# Nanobody substitutions at a site on toxin YoeB

A lone phenylalanine, set beside a leucine in a surface loop, marked the binding site on toxin YoeB from the Patescibacteria group. All structures here were computed, and every change in binding was a prediction rather than a measurement.

Target: MELRFTTSFEAEHKKITRGNDPLKRKIKKQLRLLLANINHPSLRLHKLASGLFWSISIDKSVRALIIIEKEWIYVYHIGKHEDVY

Starting nanobody: EVQLLESGGGEVQPGGSLRLSCAASGFSVGNHIMSWYRQAPGKQREWVSTIFPDGRLFYAESVKGRFTISRDNAKNTLYLQMSSLRAEDTAVYYCARLDIIWRGGYPHVEIVWGQGTLVTVKP

Computed backbone of the complex, before any changes:
Amino acid sequence: MELRFTTSFEAEHKKITRGNDPLKRKIKKQLRLLLANINHPSLRLHKLASGLFWSISIDKSVRALIIIEKEWIYVYHIGKHEDVY
Amino acid sequence: EVQLLESGGGEVQPGGSLRLSCAASGFSVGNHIMSWYRQAPGKQREWVSTIFPDGRLFYAESVKGRFTISRDNAKNTLYLQMSSLRAEDTAVYYCARLDIIWRGGYPHVEIVWGQGTLVTVKP
């Protein structure tokens, strides 16, 4: 099981972590947990009604959108309100 | 102003092929998450396939290897090439644009639906 990142995620990550090293570290921590144990309670894994996306918690105000495939997890979006569009 | 208009549905024999089209207006398909869904009689609408702005493709397990999603940005059109069709593929197929909206710190997917096109796979 590996993580893969979209260009959309990379741009969003850069934007929200600019000048915010604590958030940058928290994202790394949560992504490591995702690989180690997708059912870890702090991830608060939740499938969205679209049938494709799952979300995981980074912190109280930041979540990431993922797509779960057999061999890898695709990290598509990360953000707060207004920064996702 | 935003519209999605599907076409290409019809009747086909098992093992046959169809190509569905979705003409979009009011936005550019290449800049949005675009999907196909389907709804069989008496069942809930289910996700079929998605193409992302960066060109990545995803498929429901039930259609993997048989269906191909694609787009033509110059024509502003989304496609679904269906092959090896089975009776269980009989459904109304919907084109959809998926909008990710963050509300109270949680992501939601809002969906803009087309009107649908019927695909019938004869027994």

Numbering is sequential along each chain, not by an antibody scheme. Initially, the binder's framework and CDR2 covered the target's Ser50 to Phe53 loop and strand residues including Ile67, Tyr74 and Tyr76, while CDR3 reached toward target Arg63, His77 and His81. Each round began from the incumbent, the best design up to that point.

## Round 1: L98D and Y106G

The takeaway for L98D with Y106G, both in CDR3, was that predicted binding held about steady. Position 98 gave up faint contact with target Ser50 and Phe53. Tyr106 had rested against target Arg63, whereas glycine only grazed Arg63 and His81. Binder Tyr37 also lost its hydrogen bond to the target's Ser50 backbone. The contacts did not explain why these losses cost so little. The starting design stayed.

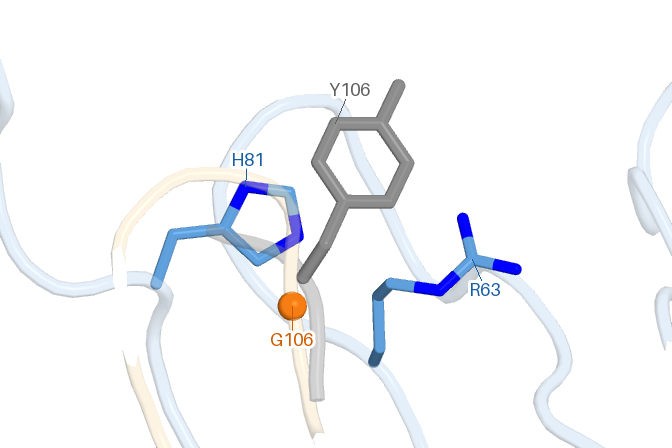
Y106G near target Arg63 and His81, with the old side chain gray, the new residue orange and the target's residues blue. In every panel, a dashed line is a polar contact in that particular model; a bond that most other predictions lack is treated as absent in the text.

## Round 2: L98I and Y106L

Carrying L98I and Y106L, the binder was predicted to bind far better than the incumbent. Ile98 brushed the target much as leucine had, but Leu106 left target Arg63 for Gly79, Lys80 and His81. Binder Gly104 and Gly105 gained backbone-to-backbone hydrogen bonds with target Glu82 and Lys80, respectively, and binder Trp102 reached target Glu12. The smaller side chain at 106 may have let CDR3 settle closer, although neither substitution was tested alone. Both were kept.

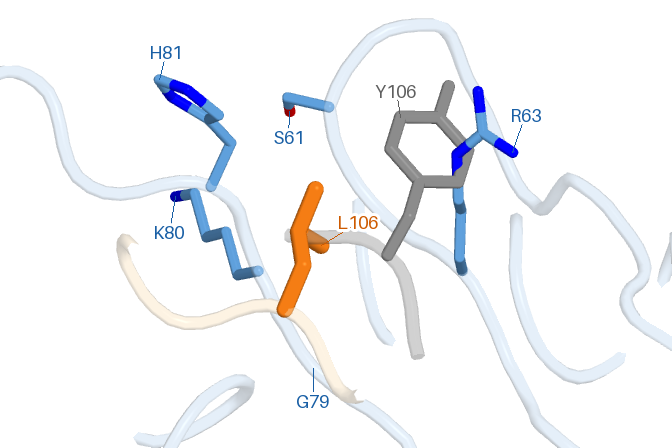
Y106L among target Ser61, Arg63, Gly79, Lys80 and His81, with the old binder laid onto the new pose.

## Round 3: P107L and V109T

Swapping in P107L and V109T left a far weaker predicted binder. In CDR3, Pro107 had lain against target Leu65 and His77, and Val109 against target Phe53. The variant could not be placed reliably, so its contacts were unknown. Losing proline's rigidity or putting a hydroxyl in a nonpolar spot could have been responsible. Neither was retained.

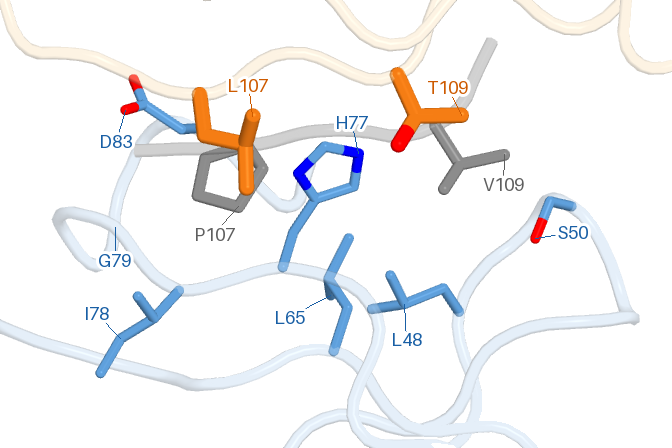
P107L and V109T with target residues including Leu48, Ser50, Leu65 and His77.

## Round 4: G105S

Following G105S, the modelled complex was far less stable. Gly105 had bonded to the backbone of target Lys80, whereas serine merely skimmed target His81. The neighboring bond from binder Gly104 to target Glu82 also disappeared. Glycine permits tight approaches and unusual backbone angles, and this stretch of CDR3 probably needed one or both. Gly105 stayed.

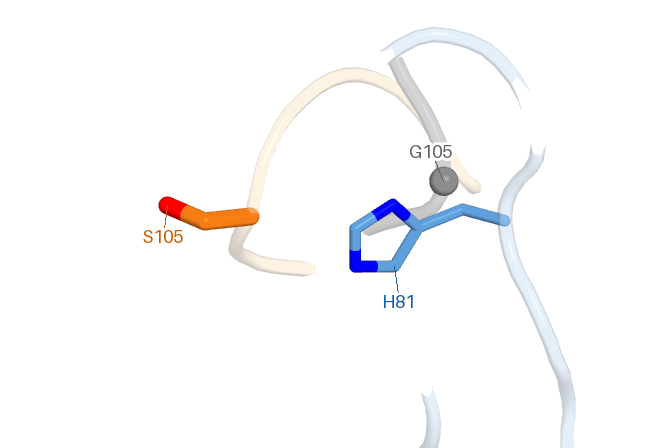
G105S beside target His81, with the old binder laid onto the new pose.

## Round 5: H108D

The H108D variant was predicted to be better able to bind the target. His108, in CDR3, had made no lasting contact, and aspartate only grazed target Leu48 and Leu65. Binder Leu106 traded target Gly79 for Arg63, and binder Pro107 gained target Ile78. The benefit may have been indirect, through loop shape or attraction to the positively charged Arg63. This variant became the incumbent.

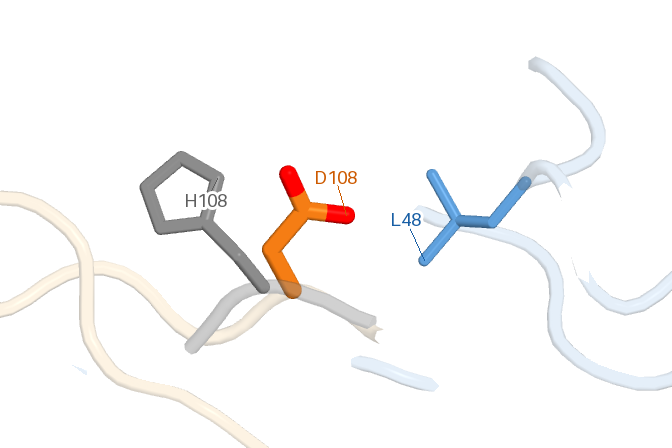
H108D near target Leu48.

## Round 6: L106Q

For L106Q, the takeaway was that predicted binding deteriorated sharply. Leucine had nestled against target Arg63, Lys80 and His81, while glutamine kept only slight contact with Arg63. Both backbone bonds to target Lys80 and Glu82 were lost. Arginine and lysine have long hydrocarbon stems, which plausibly suited leucine better than a polar amide. Leu106 remained.

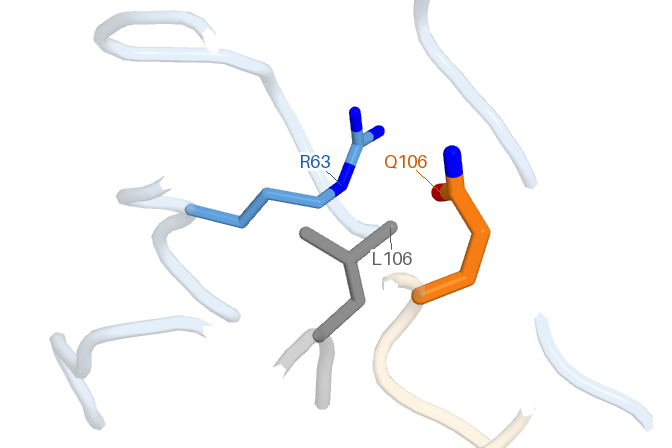
L106Q beside target Arg63, with the old binder superimposed on the new pose.

## Round 7: W102L

Carrying W102L, the binder was expected to bind far worse than the incumbent. The CDR3 tryptophan had spanned target Glu12 and His77, but leucine found no consistent partner. The backbone bonds to target Lys80 and Glu82 went too, suggesting that the large ring helped position the loop. Trp102 was retained.

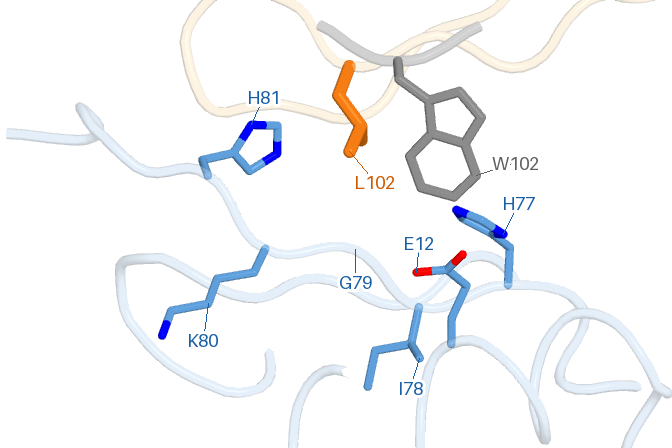
W102L with target Glu12 and His77 through His81.

## Round 8: G104D and G105Y

Swapping in G104D and G105Y made the nanobody a much weaker binder in the prediction. Both glycines' backbone bonds vanished: Asp104 made no stable contact, and Tyr105 leaned on target His81. The pose shifted, and binder Ile100 and Trp102 lost target His77. The new aromatic contact apparently could not offset these losses, and the pair was dropped.

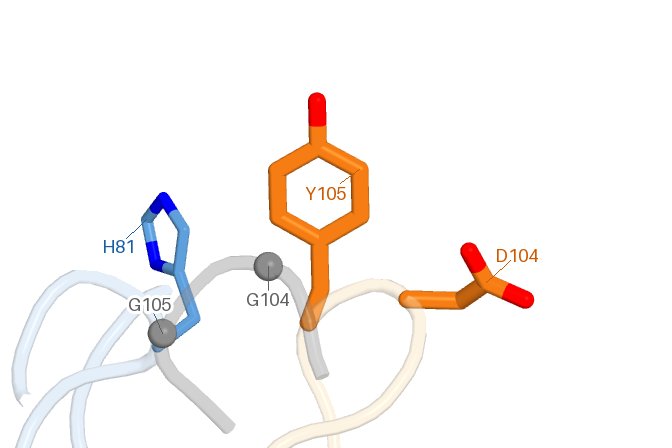
G104D and G105Y near target His81, with the old binder laid onto the new pose.

## Round 9: I98H and V109W

Following I98H and V109W, the complex was computed to be less stable. His98 lost isoleucine's contact with target Ser50, while Trp109 kept valine's partners, target Leu48 and Phe53, and added Ala49. The binder shifted, and its Tyr37 came away from Ser50. Bulk at 109 or polarity at 98 may have disturbed the fit around this target loop. The incumbent stood.

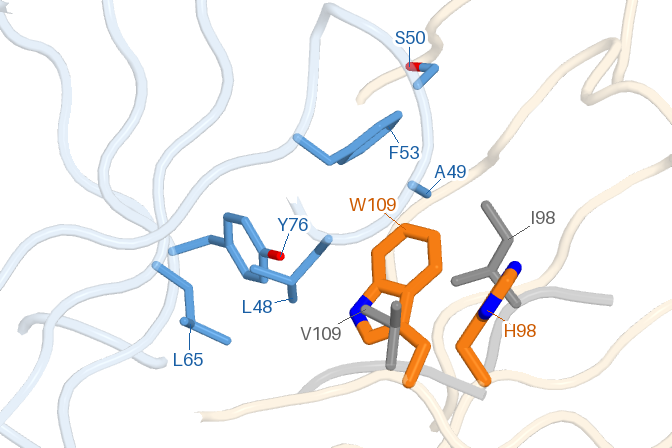
I98H and V109W with target Leu48, Ala49, Ser50, Phe53, Leu65 and Tyr76.

## Round 10: L106G and D108M

The variant with L106G and D108M was predicted to be far less able to bind. Glycine only brushed target Arg63 and His81, where leucine had sat firmly, and Met108 lost aspartate's light contacts. Binder Gly105 no longer bonded to target Lys80. The result fitted the value of leucine seen in round 6, though D108M could have contributed. Both were discarded.

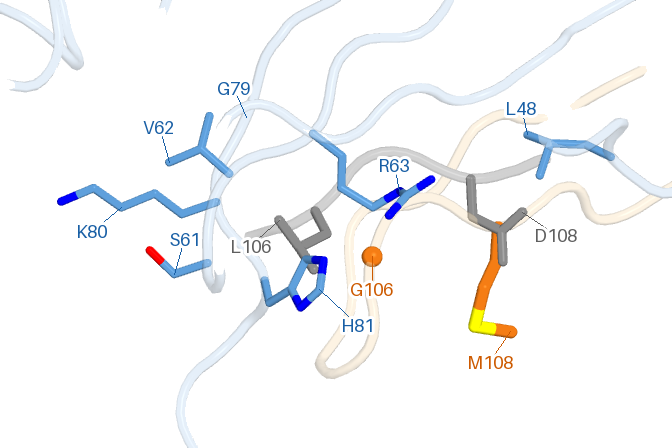
L106G and D108M with target residues including Leu48, Arg63, Lys80 and His81.

## Round 11: V109M

The takeaway for V109M was a large deterioration in predicted binding. Methionine kept valine's contacts with target Leu48 and Phe53 and added Ser50, yet binder Pro107 parted from target His77 and Ile78. The longer, unbranched side chain may have nudged CDR3 out of place, despite touching more of the target itself. Val109 stayed.

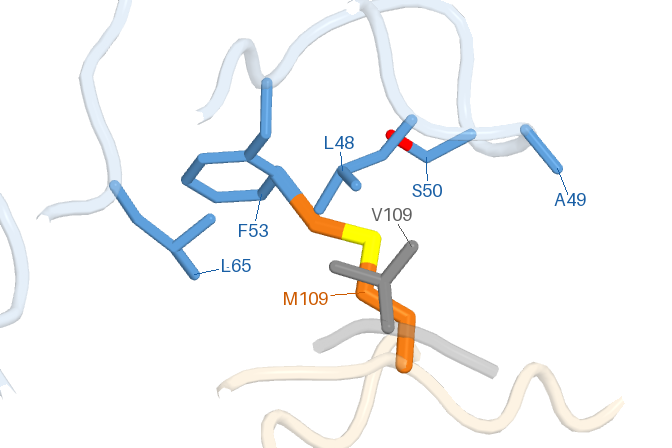
V109M among target Leu48, Ala49, Ser50, Phe53 and Leu65.

## Round 12: G104Q and G105H

Carrying G104Q and G105H, the binder was modelled as binding far worse than the incumbent. Gln104 had no persistent partner, while His105 lay against target His81 and hydrogen-bonded to it. That seemed a poor exchange for the glycines' backbone bonds to target Glu82 and Lys80. The glycines were kept.

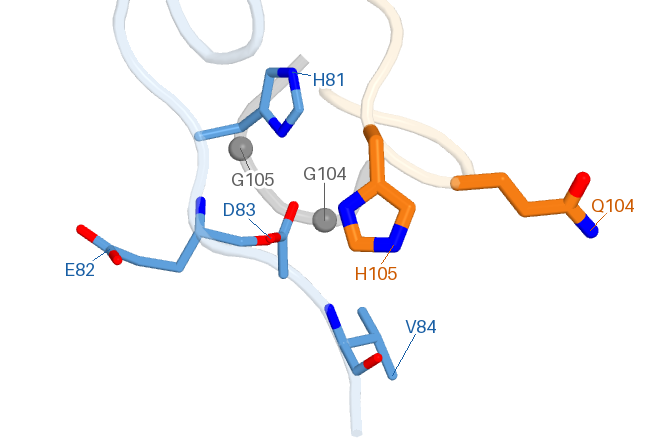
G104Q and G105H near target His81 through Val84, with the old binder superimposed on the new pose.

## Round 13: F52Y and G105H

Swapping in F52Y and G105H was predicted to weaken binding greatly. In CDR2, Phe52 had contacted target Leu52, Phe53, Ile67 and Tyr76. Tyrosine kept the two aromatic partners and hydrogen-bonded to target His77. His105 lost the bond to target Lys80 and scarcely reached His81. Earlier rounds made the missing glycine the likelier cause, leaving tyrosine's own effect unresolved. Neither went forward.

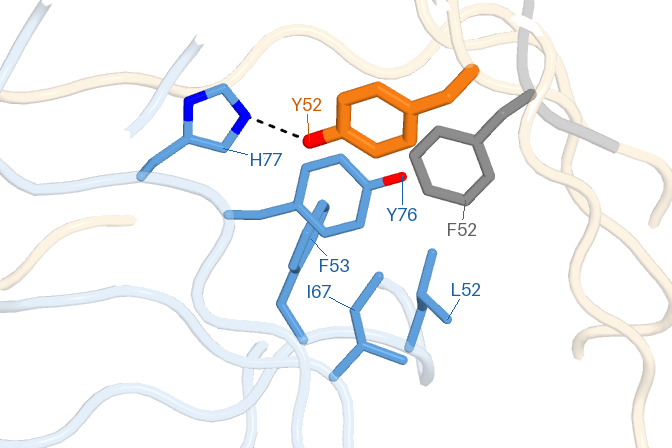
F52Y among target Leu52, Phe53, Ile67, Tyr76 and His77.

## Round 14: W102K and G105Y

Following W102K and G105Y, the predicted complex was much less stable. Lysine formed no salt bridge with target Glu12, one of tryptophan's partners, and only grazed target Lys80. Tyr105 rested on target His81 and made a backbone hydrogen bond to it, replacing the bond to Lys80. Both positions had been sensitive alone, so either could have driven the decline. The incumbent was unchanged.

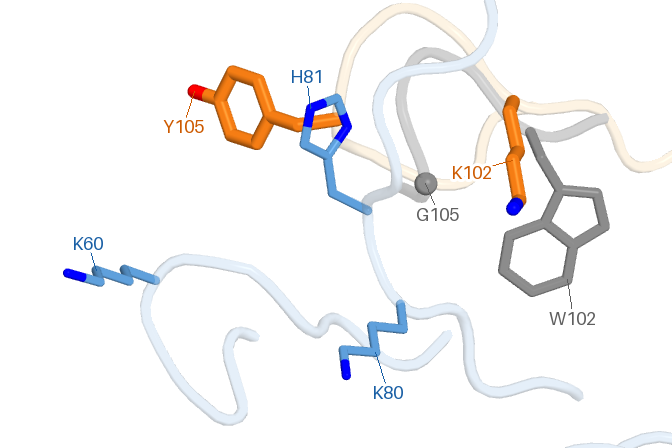
W102K and G105Y with target Lys60, Lys80 and His81, the old binder laid onto the new pose.

## Round 15: F52M and I111L

The variant with F52M and I111L was expected to be better able to bind. Met52 kept only target Tyr76 from phenylalanine's partners, while Leu111 in CDR3 held target Ser50 and added Ala49. Binder Ile98 gained target Phe53, though the salt bridge from binder Lys64 to target Glu69 was lost. A closer fit around the target loop may have outweighed the losses, but neither substitution could be credited alone. Both were carried forward.

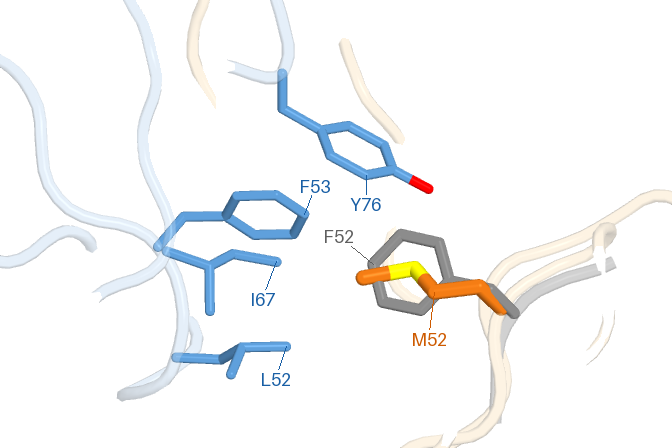
F52M with target Leu52, Phe53, Ile67 and Tyr76.

## Round 16: M52V and P107V

For M52V with P107V, the takeaway was that computed binding fell steeply. Val52 still met target Tyr76, and Val107 added target Arg63 to proline's contact with Leu65. However, binder Gly104 lost its bond to target Glu82, and binder Ile100 left target His77. Proline may have been holding the loop's shape, though it was never replaced alone. Both substitutions were dropped.

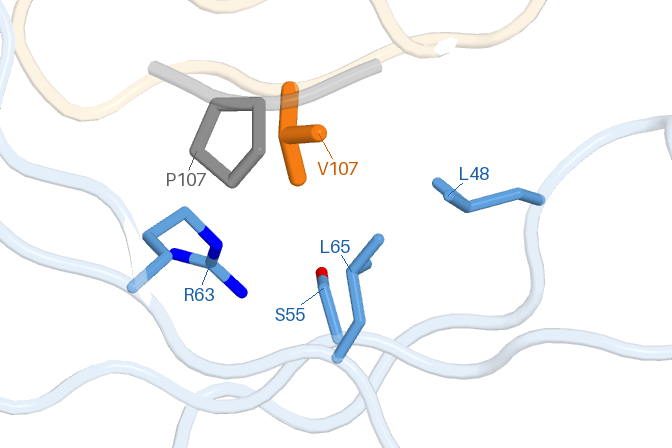
P107V near target Leu48, Ser55, Arg63 and Leu65, with the old binder laid onto the new pose.

## Round 17: W102T

Carrying W102T, the binder was predicted to bind far worse than the incumbent. Threonine held neither target Glu12 nor His77, and both glycines lost their backbone bonds, even as binder Lys64 regained its salt bridge with target Glu69. Like leucine, threonine was probably too small to brace the loop. Trp102 stayed.

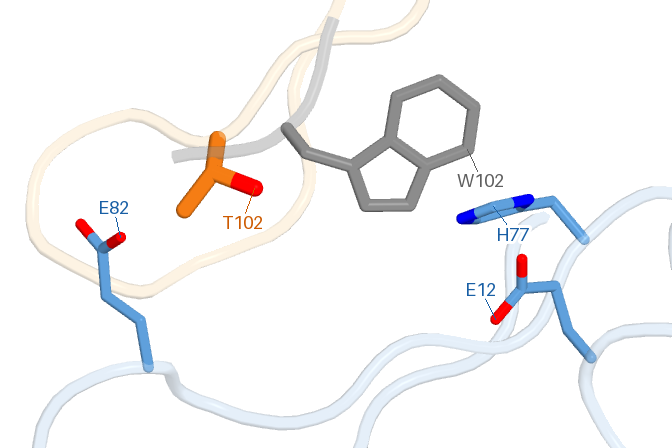
W102T with target Glu12, His77 and Glu82.

## The final design

The best design came from round 15. It carried F52M, L98I, Y106L, H108D and I111L, and was predicted to bind far better than the start, with a confidently modelled interface.

Final nanobody: EVQLLESGGGEVQPGGSLRLSCAASGFSVGNHIMSWYRQAPGKQREWVSTIMPDGRLFYAESVKGRFTISRDNAKNTLYLQMSSLRAEDTAVYYCARIDIIWRGGLPDVELVWGQGTLVTVKP

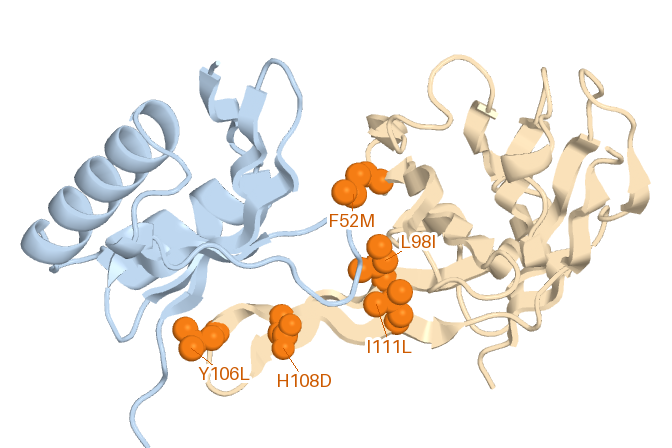
The whole final complex, with the target pale blue, the binder pale orange and side chains that differ from the start as orange spheres.

## What this target wanted from a binder

The predictions favored a CDR3 that paired its backbone with target Lys80 and Glu82 through Gly105 and Gly104. That arrangement appeared to depend on a large aromatic, Trp102, against target Glu12 and His77, and a medium-sized nonpolar residue, Leu106, against target Arg63, Lys80 and His81. Aspartate was preferred to histidine at 108, and Pro107 probably helped shape the loop.

Around the target's Leu48 to Phe53 loop, the favored design used aliphatic Ile98, Val109 and Leu111, while its Met52 met target Tyr76. Binder Tyr37, Trp47, Arg56, Phe58 and Ile100 also lined the interface but were never varied.

The predictions disfavored side chains in the glycine pair, smaller residues at 102, glutamine at 106 and extra bulk at 109. New contacts elsewhere never made up for losing the backbone pairing once it had formed.